Designing a nanobody against a T9SS type A sorting domain-containing protein

The target is a T9SS type A sorting domain-containing protein from Bacteroidota, possibly a single domain of it.

Target sequence: MIASQFNVQAGHPKAEGGVELFQNSPNPFIEMTLLWFRLPAVASVVLRIFDAKGKEVSAKQGTYDAGENHLVLHRADLREPGLYTCRLETPFGSASRRLMMY

Starting nanobody: EVKLVESGGGLVQPGGSLRLSCAASGFTISNYIMGWYRQTPGKQRDLVADISRSGRTNYGDSVKGRFTISRDNTKNTVYLQMNSLKPEDTAVYYCAAYGPRPGPTIYWGQGTQVTVSS

Backbone model:
């Protein structure tokens, strides 16, 4: 890979690893929870959140730098207690986690 | 020692304005999402506003258009400008910081009282 001589893709900050979505905390949560994720390069991403029936109930878009990032999910983003799946979609791949709101 | 210290609370008449400040010490806020929550007795803390590392803002439905969150990383401080205050805005307002891994990732301030009454 050409970027391996510089350890990353040309024109992007160097970052370790690929796309990773870490376990949210707190989980379960009441008011809010933090989601951490890692990107290999700066990118626009979409976090999609699905209820237990698979219906998309929320989506958050943003541009984030290479490396470790985080965002906050609030109760108002989901509205109803329950189990949810969040899916982080990036140009480099996707990752998912399950979370529980009381 | 890590601390978030809120200031600027007080008594104000309906329709009035207040500006809350939250000064951080023991860490730099540049890598943190910063937020304001409020709480009335017997209830959970409700989101008022948050602001990302890049300056993107998010507001609770009841305060949209009236409150503005901002950050000044050079002063290590986050602000909440509160306009058109209503009695239902009466609460203790807490500053919060949400940070990267590893280590402690959530810090809360001690709170400042805002009272809106005639």
């Amino acid at each position: 890979m050409i970027a391996s001589q510089f350890n990353v893709q040309a024109g992007h900050p160097k970052a370790e690893g690929g796309v990773e979505l870490f376990q949210n905390s707190p989980n379960p949560f009441i008011e809010m929870t933090l989601l951490w994720f890692r990107l290999p390069a700066v990118a626009s991403v979409v976090l999609r959140i699905f209820d237990a029936k698979g219906k998309e109930v929320s989506a958050k878009q943003g541009t984030y730098d290479a490396g470790e990032n985080h965002l906050v999910l609030h109760r108002a983003d989901l509205r109803e207690p329950g189990l949810y799946t969040c899916r982080l979609e990036t140009p480099f791949g996707s990752a998912s986690r399950r979370l529980m709101m009381y | 020692e890590v601390k978030l210290v809120e200031s600027g609370g007080g008594l104000v008449q309906p329709g009035g304005s207040l500006r809350l400040s939250c000064a951080a010490s023991g860490f730099t806020i540049s890598n943190y999402i910063m937020g304001w929550y409020r709480q009335t007795p017997g209830k959970q803390r409700d989101l008022v506003a948050d602001i990302s590392r890049s300056g993107r803002t998010n507001y609770g439905d009841s305060v949209k258009g009236r409150f503005t969150i901002s950050r000044d990383n050079t002063k290590n401080t986050v602000y909440l400008q509160m306009n058109s205050l209503k009695p239902e805005d009466t609460a203790v307002y807490y500053c919060a910081a949400y940070g990267p891994r590893p280590g402690p990732t959530i810090y809360w301030g001690q709170g400042t009282q805002v009272t809106v009454s005639s």

The site lies mostly on strands, where the target's nonpolar Met32, Leu34, Trp36 and Val72 are joined by the polar Arg38, Glu68, Asn69, His70 and His74. Numbering is sequential along each chain, with no antibody scheme. All structures and outcomes here are computed, and none has been confirmed by experiment. Each variant is made from the running best, initially the starting nanobody, and every mutation is in the binder.

Variant 1. True or false: leucine in place of Tyr32 and glutamine in place of Arg53 weaken predicted binding?

Result: True, by a wide margin. Tyr32 in CDR1 only grazes the target's His70, and Arg53 in CDR2 brushes target residues Glu68, Asn69 and His70. The variant has no reliable modelled placement, a loss these light contacts do not explain.

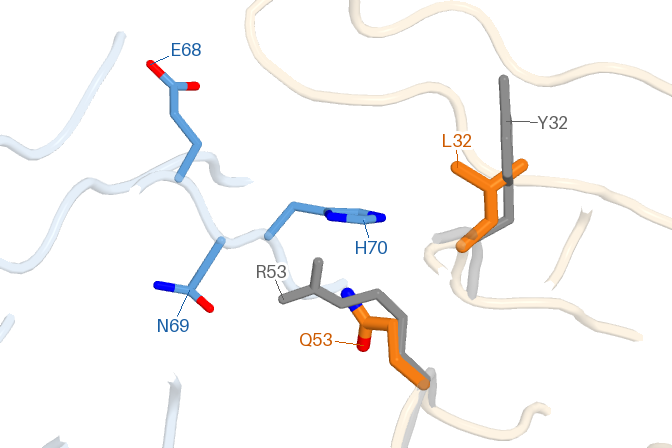
Leucine in place of Tyr32 and glutamine in place of Arg53 are overlaid on the earlier pose near target Glu68, Asn69 and His70, with old side chains gray, new ones orange and target residues blue. Only one of the repeated predictions is pictured each time, with dashes for its possible hydrogen bonds; the text goes by what most predictions agree on, which may be fewer bonds.

Variant 2. True or false: relative to the running best, leucine in place of both Tyr98 and Arg101 would favor predicted binding?

Result: False; it is strongly disfavored. In CDR3, Tyr98 rests against the target's Met32, Leu34 and Val72, while Arg101 lies against target Phe22 and Trp36 and forms a salt bridge with Glu68. No dependable pose emerges for the variant. Leucine cannot form that bridge, which may be part of the cost.

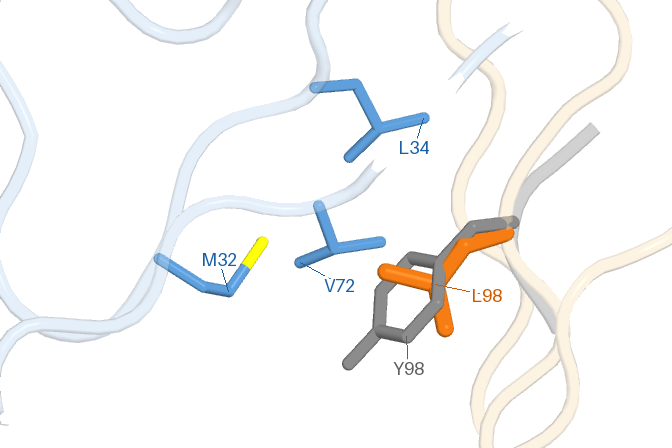
Leucine in place of Tyr98 is overlaid on the earlier pose beside target Met32, Leu34 and Val72.

Variant 3. With glycine in place of Arg53 and valine in place of Ile106, does predicted binding match, exceed or fall short of the running best?

Result: It falls far short, and the binder's position becomes uncertain. Ile106 in CDR3 sits against the target's Leu34, which the shorter valine may struggle to reach. Glycine removes the lightly touching Arg53 side chain and could also loosen CDR2.

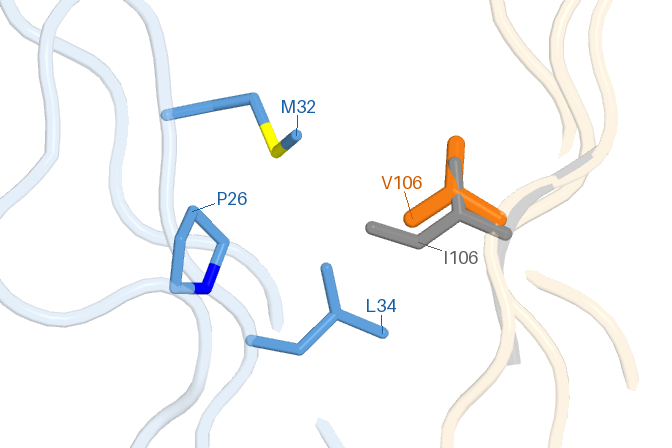
Valine in place of Ile106 is overlaid on the earlier pose near target Pro26, Met32 and Leu34.

Variant 4. Would threonine in place of Asn58 and glutamate in place of Arg101 strengthen the binder's modelled grip?

Result: No, it weakens greatly, leaving no trustworthy pose. Asn58 in CDR2 only skims the target's His74. Glutamate at 101 might suit the nearby target Arg38, but it would also face Glu68, plausibly turning a salt bridge into repulsion.

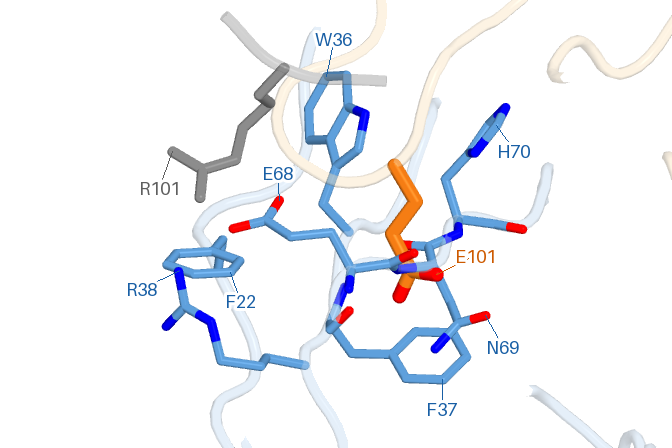
Glutamate in place of Arg101 is overlaid on the earlier pose among target residues including Phe22, Trp36, Arg38 and Glu68.

Variant 5. Is predicted binding tighter or looser with alanine in place of Pro100 and tyrosine in place of Arg101?

Result: Much looser, with no clear placement. Pro100 makes only glancing contact with the target's Trp36 and His70, though its ring may shape CDR3. Tyrosine offers packing surface but lacks arginine's charge for target Glu68. Either change could be responsible.

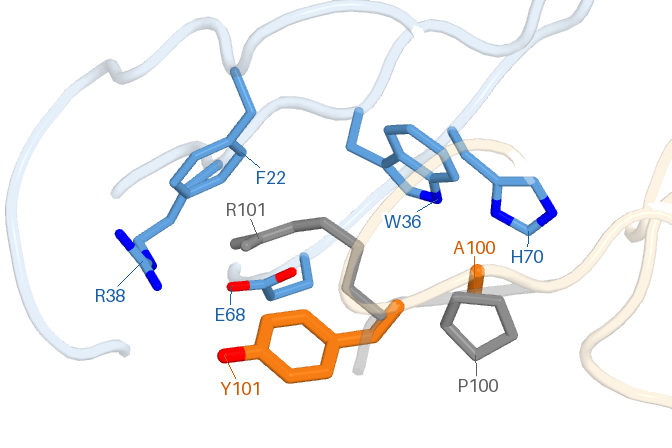
Alanine in place of Pro100 and tyrosine in place of Arg101 are overlaid on the earlier pose near target Phe22, Trp36, Glu68 and His70.

Variant 6. True or false: tyrosine in place of Asp50 and leucine in place of Arg56 make a weaker predicted binder?

Result: True, far weaker. In CDR2, Asp50 hydrogen-bonds to the target's His74, while Arg56 just reaches target Thr63 and Tyr64. The variant cannot be placed reliably, perhaps because a bulky tyrosine fits poorly where aspartate makes that bond.

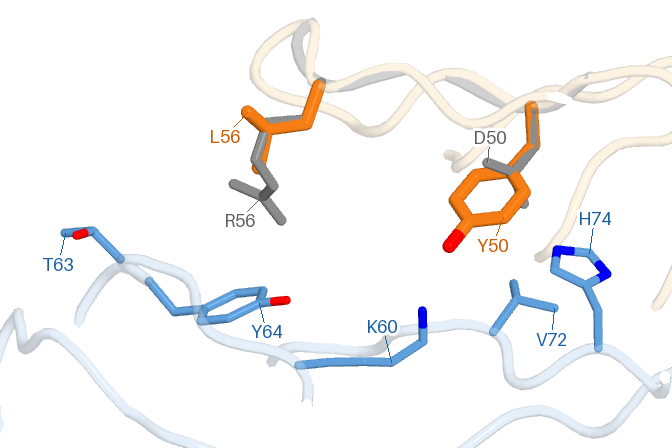
Tyrosine in place of Asp50 and leucine in place of Arg56 are overlaid on the earlier pose near target Thr63, Tyr64 and His74.

Variant 7. True or false: tryptophan in place of Arg56 and alanine in place of Tyr98 would favor computed binding?

Result: False; they disfavor it. Trp56 gains packing against the target's Val42 and Thr63, but Ala98 leaves target Met32, Leu34 and Val72 and rests on His70. The binder shifts, gaining hydrogen bonds to target Asp65 while losing the backbone bond from its Gly99 to target Trp36 and the contact of its Leu47 with target His74. The gains apparently do not repay the losses.

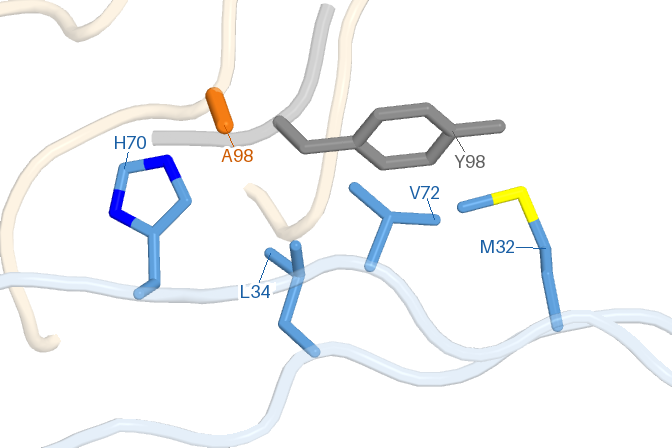
Alanine in place of Tyr98 is shown with target Met32, Leu34, His70 and Val72.

Variant 8. Does phenylalanine in place of Tyr98, with alanine in place of Pro100, retain, exceed or fall short of the running best's predicted binding?

Result: It falls far short, and no convincing pose remains. Phenylalanine keeps the ring that meets the target's Met32, Leu34 and Val72, dropping only a hydroxyl. Alanine may relax the loop beside target Trp36, but the two effects cannot be separated.

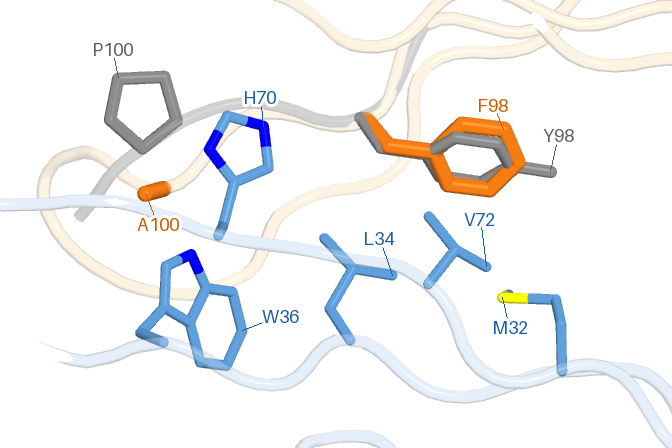
Phenylalanine in place of Tyr98 and alanine in place of Pro100 are overlaid on the earlier pose near target Met32, Leu34, Trp36 and Val72.

Variant 9. Would aspartate in place of Tyr98 and asparagine in place of Arg101 strengthen the predicted grip?

Result: No, it weakens sharply, and the placement is unresolved. Aspartate would bring a charge onto the target's nonpolar patch around Leu34. Asparagine is probably too short to span target Phe22, Trp36 and Glu68 as arginine does.

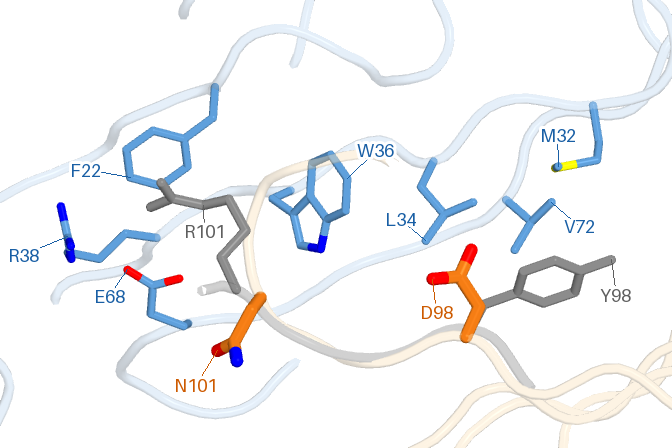
Aspartate in place of Tyr98 and asparagine in place of Arg101 are overlaid on the earlier pose near target Leu34, Trp36, Glu68 and Val72.

Variant 10. Is modelled binding tighter or looser with asparagine in place of Arg56 and methionine in place of Tyr98?

Result: Tighter, and both mutations enter the running best. Met98 keeps the packing against the target's Met32, Leu34 and Val72 and the backbone hydrogen bond to His70, and the binder's Ile106 now also reaches target Met32. Asn56 gives up arginine's faint contacts and has no lasting partner. Flexible, nonpolar methionine may fit the patch better, though removing Arg56 could also help.

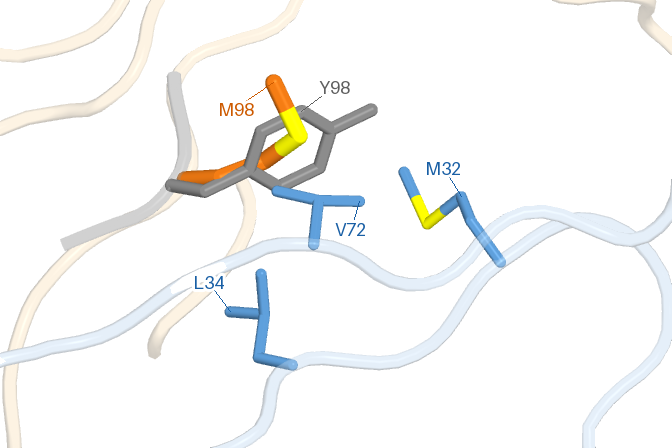
Methionine in place of Tyr98 is shown with target Met32, Leu34 and Val72.

Variant 11. True or false: serine in place of Pro100 and leucine in place of Arg101 weaken expected binding?

Result: True, severely. In the running best, Pro100 lies against the target's His70, and Arg101 against target Phe22 and Trp36. The variant lacks a credible pose, suggesting that a more flexible backbone, a shorter side chain at 101, or both undo this packing.

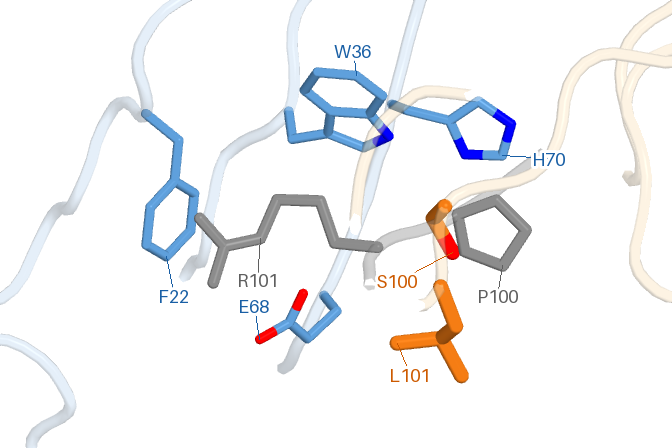
Serine in place of Pro100 and leucine in place of Arg101 are overlaid on the earlier pose near target Phe22, Trp36, Glu68 and His70.

Variant 12. True or false: alanine in place of Pro100 and valine in place of Ile106 would favor predicted binding?

Result: False; they disfavor it. Ala100 loses proline's packing against the target's His70 and only brushes Trp36. Val106 merely grazes target Met32, whereas isoleucine meets both Met32 and Leu34. The binder's Thr105 picks up target Leu34, but its Gly99 loses the backbone bond to target Trp36. The smaller side chains seem to leave the interface underfilled.

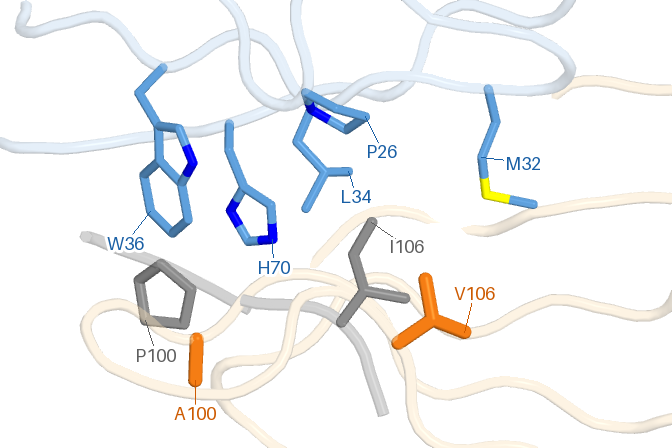
Alanine in place of Pro100 and valine in place of Ile106 are shown with target Met32, Leu34, Trp36 and His70.

Variant 13. With tyrosine in place of Arg53 and leucine in place of Ile106, does computed binding match, exceed or fall short of the running best?

Result: It exceeds it, and both mutations are carried forward. Tyr53 keeps the hydrogen bond that Arg53 by now makes to the target's Asn69, and adds packing against His70 and a hydrogen bond to that residue's backbone. Leu106 holds target Met32 but loses Leu34, and the binder's Trp108 also leaves Met32. The added contacts point to tyrosine, with its ring and hydroxyl, although it is not tested alone.

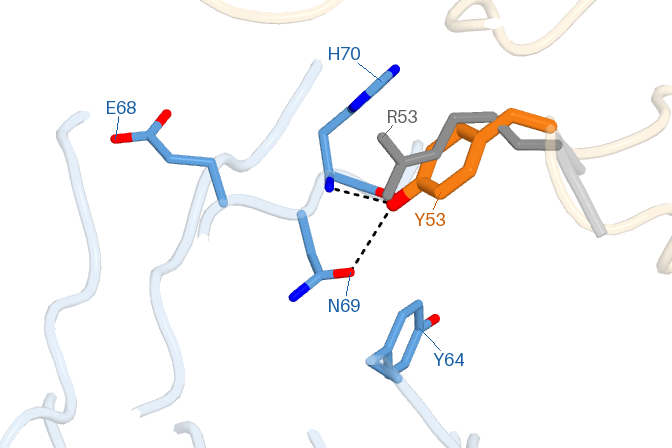
Tyrosine in place of Arg53 is shown with target Tyr64, Glu68, Asn69 and His70.

Variant 14. Would arginine in place of Tyr53 and glycine in place of Arg101 strengthen the modelled grip?

Result: No, it becomes far weaker, with no reliable pose. The reversion removes the ring that lies against the target's His70, and glycine has no side chain to offer target Phe22, Trp36 or Glu68. Earlier designs dock with Arg53, so glycine is the likelier cause.

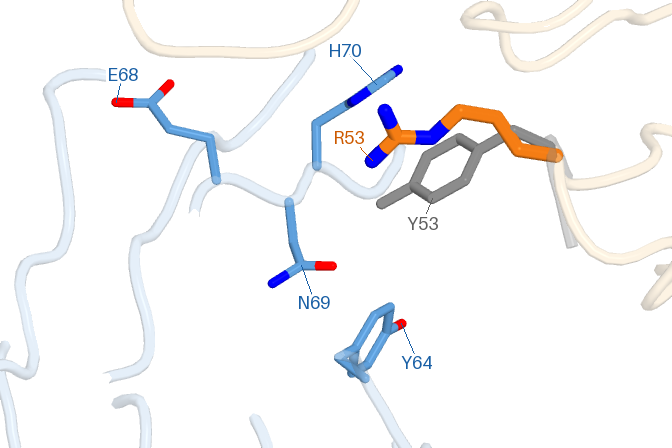
Arginine in place of Tyr53 is overlaid on the earlier pose near target Tyr64, Glu68, Asn69 and His70.

Variant 15. Is predicted binding tighter or looser with serine in place of Asn58 and phenylalanine in place of Arg101?

Result: Much looser. Ser58 loses only a faint touch on the target's His74. Phe101 still meets target Trp36 but forfeits Phe22 and the salt bridge to Glu68. Removing a positive charge near target Arg38 does not appear to compensate.

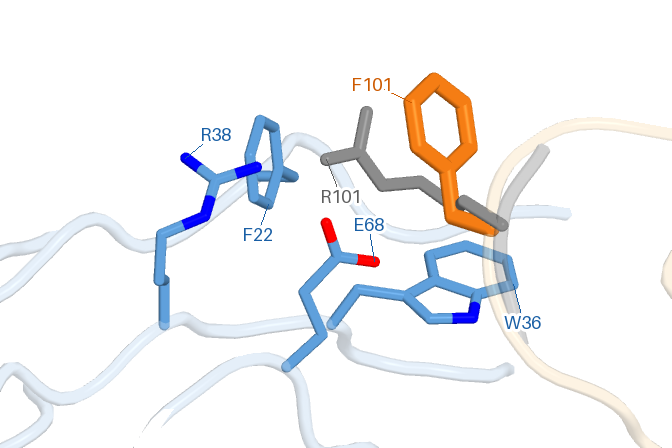
Phenylalanine in place of Arg101 is shown with target Phe22, Trp36, Arg38 and Glu68.

Variant 16. True or false: threonine in place of Asp50 and lysine in place of Arg101 weaken computed binding?

Result: True, greatly, and the binder has no settled position. Asp50 only skims the target's His74 in the running best. Lysine keeps the charge at 101 but lacks arginine's flat guanidinium group, which may be what lets it combine aromatic packing with a bridge to target Glu68.

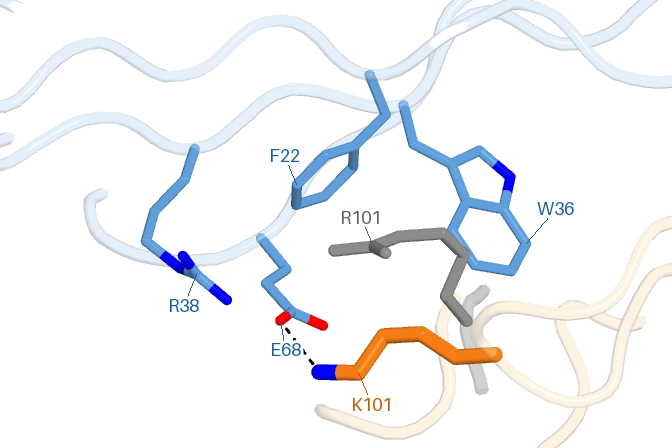
Lysine in place of Arg101 is shown with target Phe22, Trp36, Arg38 and Glu68.

Variant 17. True or false: lysine in place of Arg101 and leucine in place of Thr105 would favor predicted binding?

Result: False; they strongly disfavor it. Lys101 stays against the target's Trp36 but loses Phe22 and the Glu68 bridge, so charge alone seems insufficient. Further along CDR3, Leu105 trades threonine's packing against target Trp36 for glancing contact with Leu34 and Trp36.

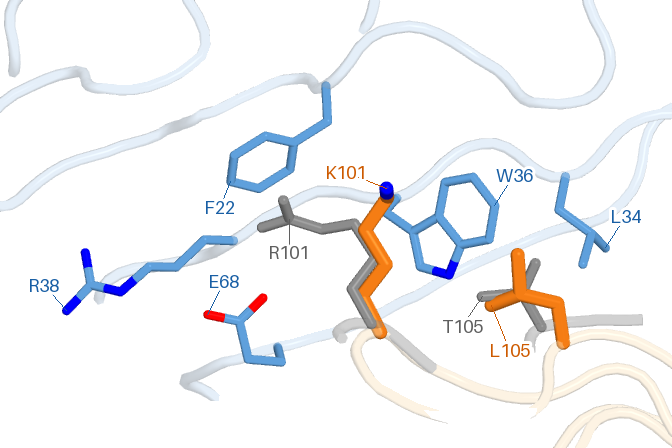
Lysine in place of Arg101 and leucine in place of Thr105 are shown with target Phe22, Leu34, Trp36 and Glu68.

The best design overall is variant 13, carrying Tyr53, Asn56, Met98 and Leu106. It is predicted to bind far better than the starting nanobody, with a confidently modelled interface.

Final sequence: EVKLVESGGGLVQPGGSLRLSCAASGFTISNYIMGWYRQTPGKQRDLVADISYSGNTNYGDSVKGRFTISRDNTKNTVYLQMNSLKPEDTAVYYCAAMGPRPGPTLYWGQGTQVTVSS

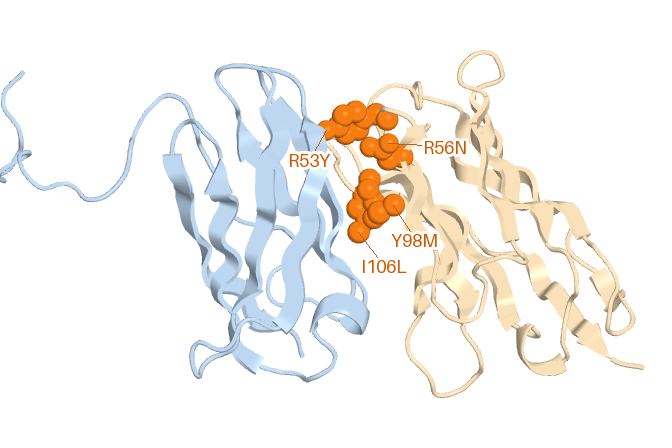
The whole final complex shows the target in pale blue and the binder in pale orange, with side chains that differ from the start as orange spheres.

The predictions favor a CDR3 that covers the target's nonpolar strand surface: flexible methionine at 98 against Met32, Leu34 and Val72, leucine or isoleucine at 106 against Met32, and arginine at 101 reaching Phe22, Trp36 and Glu68. They keep the binder's Gly99 and Thr105 at target Trp36, and its Pro100 at target His70. In CDR2 they favor tyrosine at 53, able to both pack and hydrogen-bond near target Asn69 and His70. The binder's Ile33 covers target His70 to Val72, its framework Tyr37 and Leu47 hold target His74, and its Gln44 and Arg45 reach target Ile30, Glu31 and Arg75, though these binder positions are never varied.

The predictions argue against replacing Arg101, even with lysine, and against removing Pro100, shrinking position 106, placing a small or charged residue at 98, or changing Asp50. Because every variant pairs two mutations, these preferences for single positions remain inferences.